Target, a DUF2237 domain-containing protein: MDKNVLGTALKACCYAPKTGFYRDGFCKTGPEDVGTHVVCAIMTEEFLVYTKSQGNDLSTPIKMYQFPGLKPGDKWCLCASRWKQAYRAGKAPDVLLEATHEKALEIIDFELLLEHKYSEDQP

Starting nanobody: EVQLVESGGGLVQPGGSLTLSCAASGFTFSTSVMAWYRQAPGKKRELVAGINSKDRTNYMDSVKGRFTISRDNAKNSVYLQMNSLRAEDTAVYYCATKKGNFPGLDVFDISLWGQGTLVTVSS

Folding the sequences together gives this model.
């Protein structure tokens, strides 16, 4: 069973739009996921504009993937390096720690993810 | 051996045309997403065009109407027809492939790159 950055069972990130490298709603990863799409984040306009300017366009529809584009408020499994890039620029979105895969810690220090913890994931 | 080999680069005058080719080997080409990227000196590598296994295509705005991506599954090859070339099209052009159904053609998602072929547009 996949674990999150808190050491507990990985929770789903989002089913609508269906996210994750495997398009199953979870920020799971594997050998073929070279982008390490493990950070469950809540999109902001600021992040979407910034990451697009860096070559990671998540806001424009892509018909070949049946992808409508993300809007502020959508949850999505981000490439860990792209989240870290945005963090360095002061543009990183908040994250759902329980839905963020433990592999994220290979790229991003836990303290940085904790700084951007989204509070709604508190029971 | 898993590889992508580009050819067809060269020196061309503004307004001219070139056809780039990319031969693939060592993986299942017919189900792969194929793309062309380019990198000009001092610039980030950027997506030029992509094509999926069902021949659906995607182009960056500055090349729409001038460039055409196509694939030939029988020859395990992808092509980029470049027309109406401009000085700003000068770059090393890279063939690339990606696994999975995750939307986008971010450079961080690319599983295999070719060696590149230089296109120089100069009068």

The nanobody's CDR3 loop lies across a site that includes target F21, H37, Y65, W76 and R82, while CDR1 and CDR2 meet the target helix bearing M64 and Y65. Numbering runs sequentially along each chain, not by an antibody scheme. No binding was measured; every structure and outcome here is a computed prediction.

Variant 1 makes the CDR3 replacement P103→N. The proline nestles against target R23, Y65, F67 and W76. Does predicted binding match, exceed or fall short of the starting design's?

Result: It falls far short. The model cannot place the nanobody reliably, perhaps because a polar amide offers neither proline's rigidity nor its fit among aromatic rings.

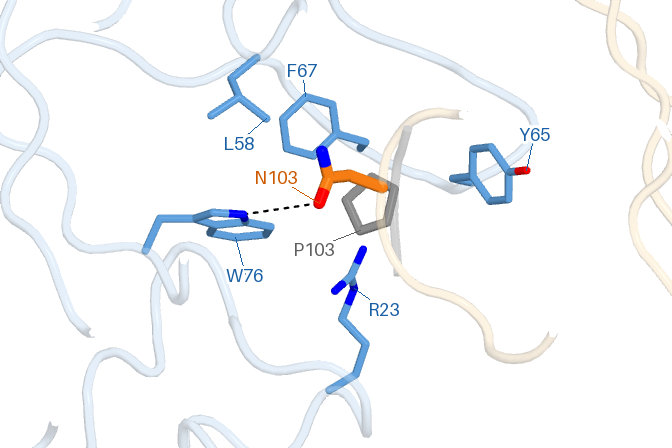
P103→N near target R23, Y65, F67 and W76, with the old side chain gray, the new one orange and target residues blue. Each close-up shows one of several predicted models, with close polar atoms joined by dashes; the text goes by what most predictions agree on, which may be fewer bonds.

Variant 2 combines L105→Q and D106→T in CDR3. The leucine touches target M64; the aspartate touches target N56 and forms a salt bridge with R82. Is the pair predicted to be deleterious to binding?

Result: Yes, severely. No dependable complex emerges. Losing nonpolar packing, the charge pair or both could be responsible.

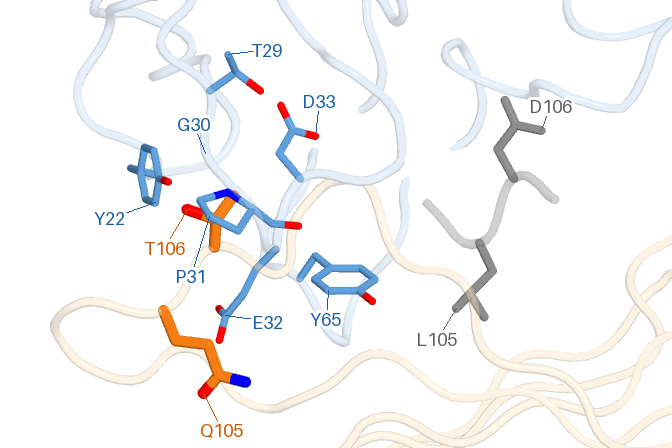
L105→Q and D106→T, overlaid on the earlier pose, with target Y22, E32 and Y65.

Variant 3 carries F108→D. This CDR3 ring rests on target C79, S81 and R82. Should we expect a boost in binding?

Result: No, expect a steep decline. The binding mode becomes uncertain. Even with target R82 nearby, a small carboxylate apparently cannot replace a broad nonpolar ring.

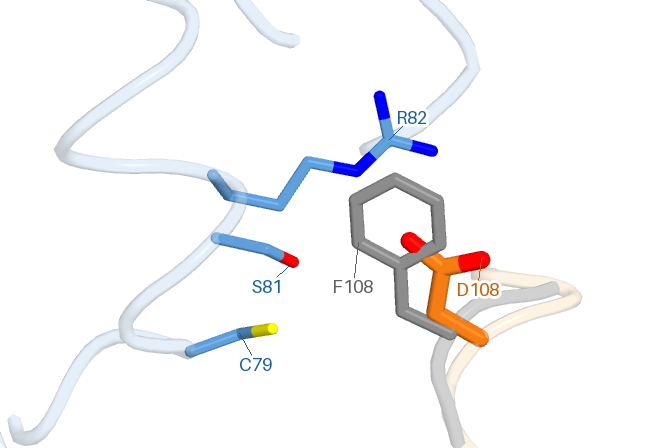
F108→D beside target C79, S81 and R82.

Variant 4 pairs F102→L with D106→Q. The CDR3 phenylalanine fits against target G20, F21, H37 and W76, and the aspartate pairs with target R82. Is this expected to enhance or reduce affinity?

Result: It is expected to reduce it greatly. No convincing arrangement is found. Leucine lacks the flat ring and glutamine the charge, but their effects cannot be separated.

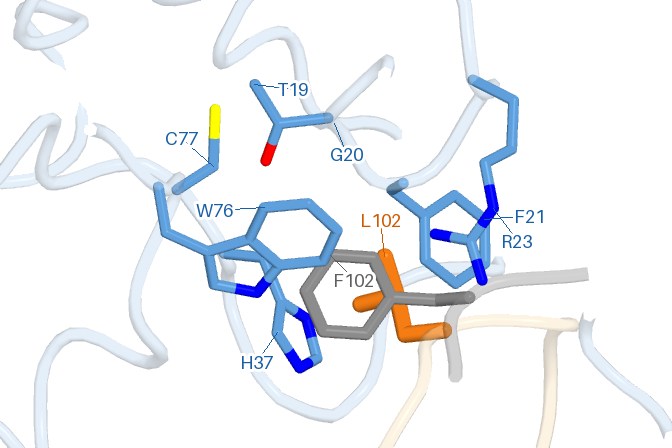
F102→L among target G20, F21, H37 and W76.

Variant 5 introduces D106→S and F108→Y, where both original residues contact target R82. What is this likely to do to binding?

Result: Likely diminish it sharply. The model settles on no clear placement. The cause may be the missing charge, a hydroxyl intruding on a packed surface, or both.

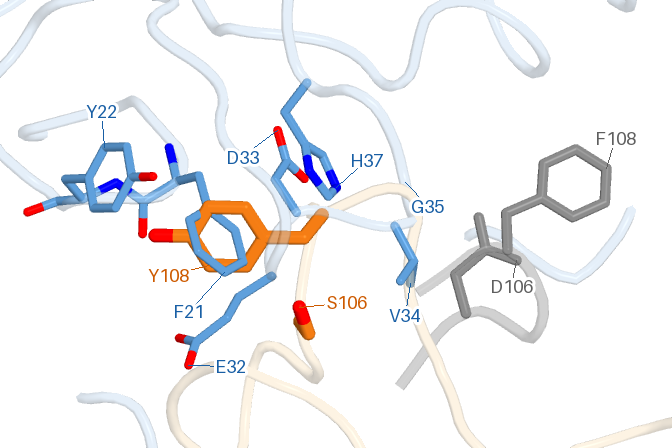
D106→S and F108→Y, superimposed on the earlier pose, with target F21, V34 and H37.

Variant 6 has V33→M in CDR1 and P103→K. The valine touches target Y65, part of the aromatic cluster around the proline. What is the model's verdict?

Result: Highly detrimental. The new contacts cannot be trusted. A flexible, charged lysine plausibly suits the cluster poorly, echoing variant 1, though methionine may contribute.

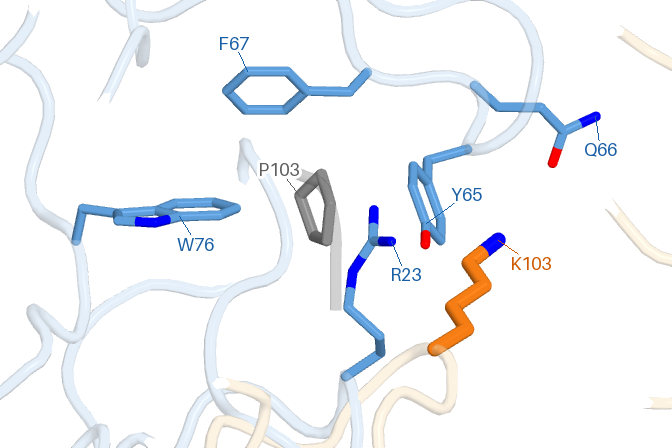
P103→K, laid onto the earlier pose, near target Y65, F67 and W76.

Variant 7 makes G104→S in CDR3, where glycine only grazes target I62 and Y65. Does predicted binding match, exceed or fall short of the starting design's?

Result: It far exceeds it, and this becomes the best design so far, carrying S104 forward. Serine brushes the same residues and also target N56. Such light contact hardly explains the gain; serine may steady the loop by restricting a flexible backbone.

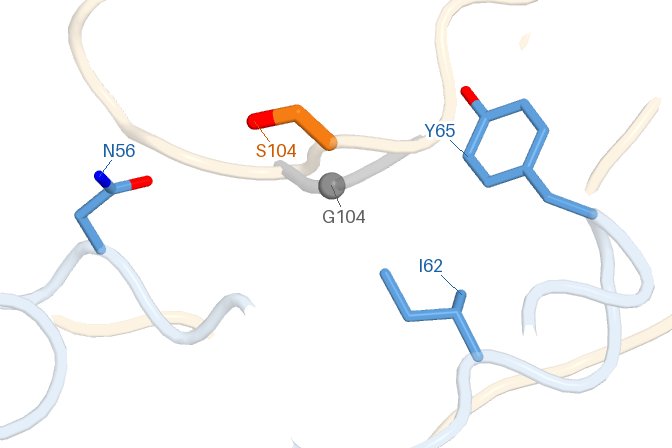
G104→S beside target N56, I62 and Y65.

Variant 8 adds V33→M and D106→A to that design, in which the valine lies against target M64 and the aspartate still meets target N56 and R82. Is the pair predicted to be deleterious?

Result: Yes, strongly. Methionine keeps the M64 contact, but alanine merely skims target G55. Binder F108 leaves target S81 and R82 and gains G35, while binder K98 now packs against target Y65. The lost salt bridge may have held this part of CDR3 in place, although neither replacement is tested alone.

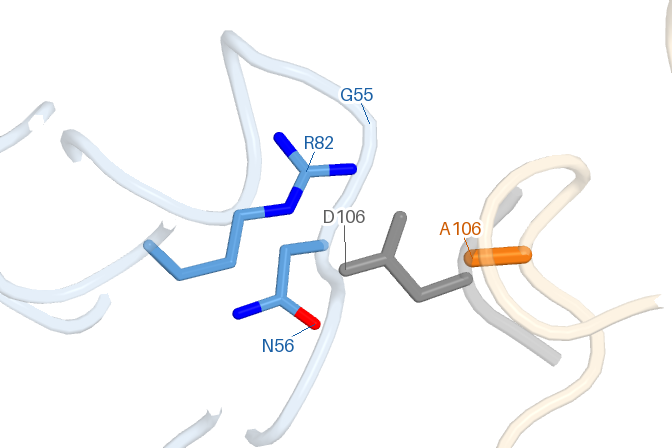
D106→A with target G55, N56 and R82.

Variant 9 combines K99→N and D106→Y. The CDR3 lysine leans on target E32, and the aspartate bridges to target R82. Should we expect stronger binding?

Result: No, expect it to be much weaker. The nanobody's position is unresolved. Each replacement removes a charge facing an opposite one, which may explain the loss.

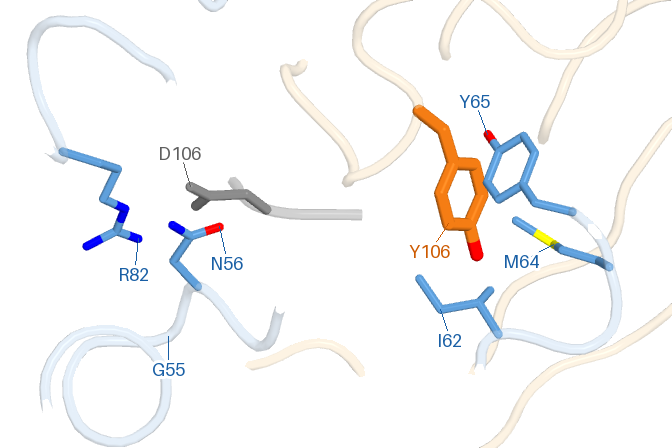
D106→Y, overlaid on the earlier pose, near target N56, I62 and R82.

Variant 10 carries L105→G and D106→L. The original leucine meets target M64, and the aspartate target N56 and R82. Is the expected effect affinity-enhancing or affinity-reducing?

Result: Reducing, by a wide margin. No reliable docking is predicted. Glycine may loosen the loop, and leucine cannot form a salt bridge.

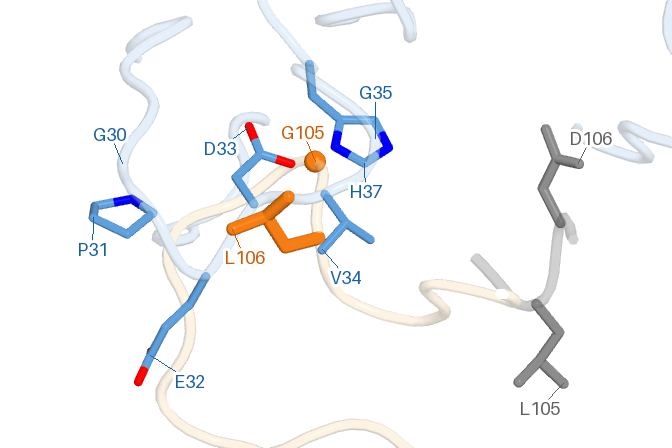
L105→G and D106→L, laid onto the earlier pose, with target E32, V34 and H37.

Variant 11 introduces R56→I in CDR2 and N101→G in CDR3. The arginine touches target M64, and the asparagine's backbone hydrogen-bonds to target R23. What is likely to happen to binding?

Result: Likely little, and neither replacement is kept. Isoleucine contacts target K63 as well as M64, and glycine preserves the backbone bond, which needs no side chain. Both may be tolerated, or their effects may cancel.

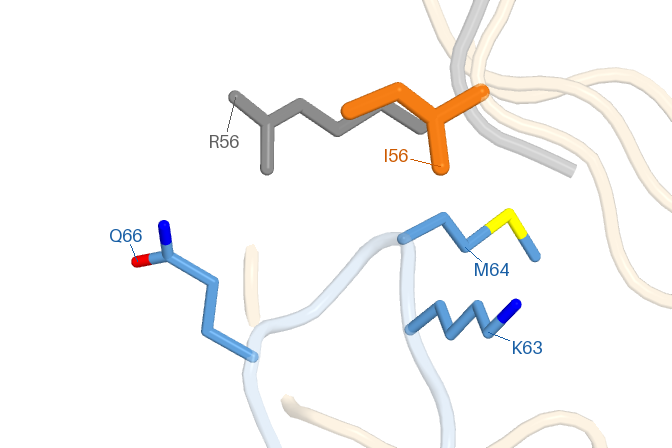
R56→I beside target K63, M64 and Q66.

Variant 12 pairs N101→G with F102→R. The asparagine bonds through its backbone to target R23, and the ring sits by target F21, H37 and W76. What is the predicted verdict?

Result: Very detrimental. The model finds no credible fit. Since glycine appears tolerated in variant 11, burying arginine's charge is the likelier cause.

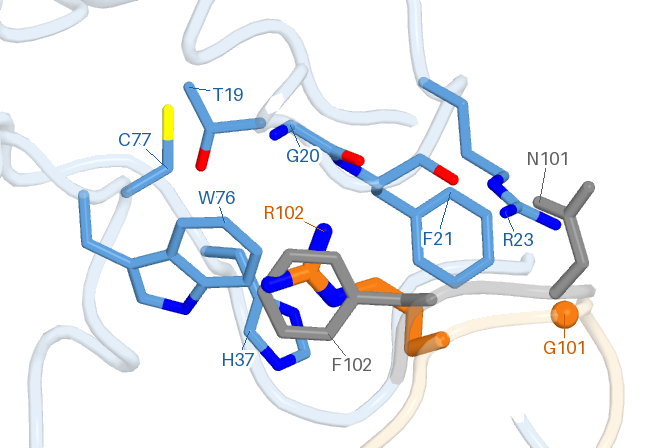
N101→G and F102→R near target F21, R23, H37 and W76.

Variant 13 has K99→I and D106→Q, replacing the partners of target E32 and R82, respectively. Does modelled binding match, exceed or fall short of the best design so far?

Result: It falls far short. The interface is left undefined. As in variant 9, removing complementary charges is a plausible reason.

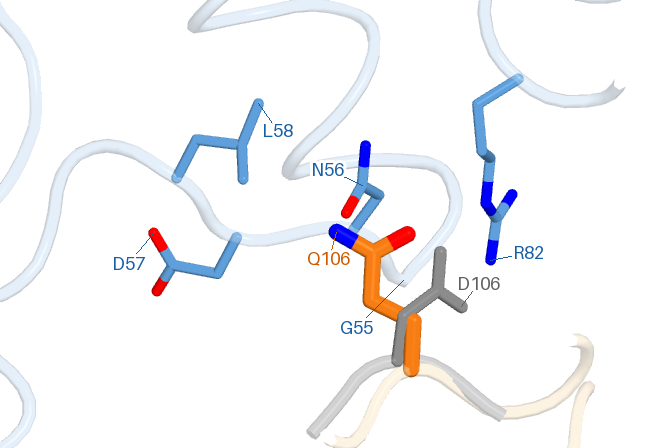
D106→Q, superimposed on the earlier pose, with target G55, N56 and R82.

Variant 14 combines K98→E and F102→N. The CDR3 lysine hydrogen-bonds to target Y65, and the ring lies against target G20, F21, H37 and W76. Is this predicted to harm binding?

Result: Yes, greatly. No trustworthy complex results. Reversing a charge or putting a small amide among aromatic rings could each be costly.

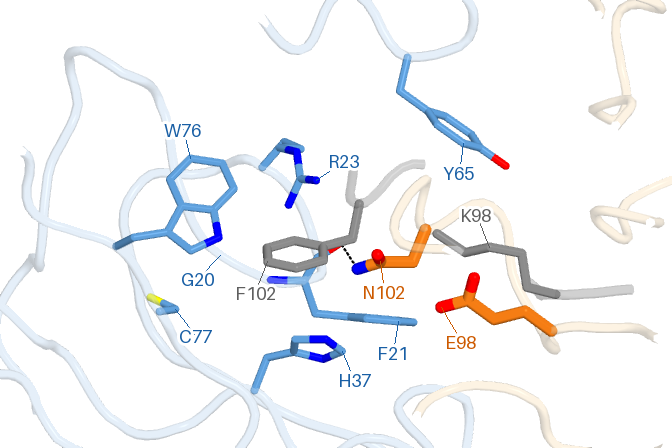
K98→E and F102→N with target F21, H37, Y65 and W76.

Variant 15 makes R56→T and I110→V. The arginine rests on target M64, while the CDR3 isoleucine just reaches target V34. Should we expect a boost in binding?

Result: Yes, a boost is likely, and both replacements join the best design so far. Threonine touches target K63 and M64, and valine remains in faint contact with V34. Removing a positive charge near K63 might help, but variant 11 does that without a net gain, so the contacts leave the cause open.

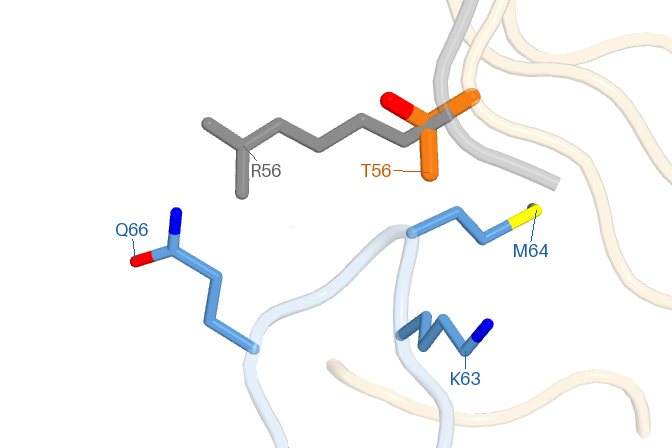
R56→T beside target K63, M64 and Q66.

Variant 16 carries T56→I and F102→Y. The threonine lies against target K63 and M64, and the phenylalanine against target G20, F21, H37 and W76. Is this expected to enhance or reduce affinity?

Result: It is expected to enhance it, and both replacements are kept. Each position retains its packing partners, and tyrosine adds hydrogen bonds to target W76 and the backbone of C77. Gaining polar bonds while keeping the ring is an attractive explanation, though isoleucine may share the credit.

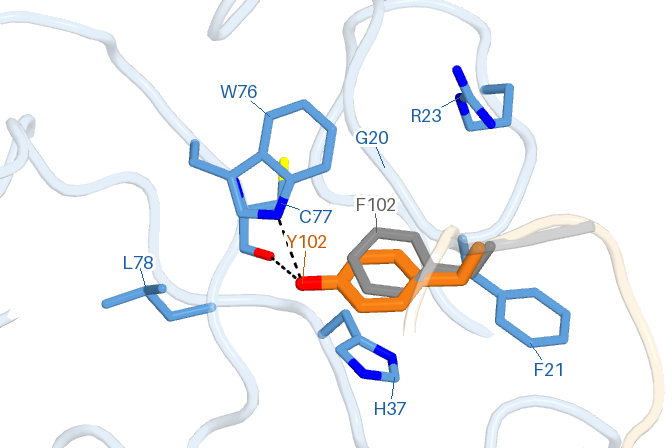
F102→Y among target F21, H37, W76 and C77.

Variant 16 is the best overall. It differs from the start by R56→I, F102→Y, G104→S and I110→V, and is predicted to bind far better, with a confidently modelled interface.

Final nanobody: EVQLVESGGGLVQPGGSLTLSCAASGFTFSTSVMAWYRQAPGKKRELVAGINSKDITNYMDSVKGRFTISRDNAKNSVYLQMNSLRAEDTAVYYCATKKGNYPSLDVFDVSLWGQGTLVTVSS

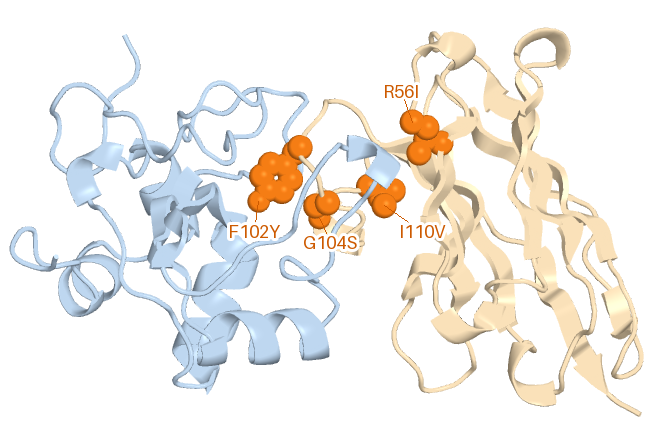
The final complex, with the target pale blue, the nanobody pale orange and side chains that differ from the start as orange spheres.

Against this target, the predictions favor an interface carried by CDR3: an aromatic ring at binder position 102, tyrosine in the best design; proline at 103 against the target's aromatic cluster; serine rather than glycine at 104; and phenylalanine at 108. They also favor aspartate at 106, facing target R82. Every variant lacking it fares far worse, although each carries another replacement too.

In support, the best design places binder K98 and L105 at target Y65, binder K99 in a salt bridge with target E32, and binder D109 in a hydrogen bond with target H37. Binder positions 56, 101 and 110 appear more permissive. The predictions argue against removing the charge at 106 or trading the rings at 102, 103 and 108 for charged or small polar side chains.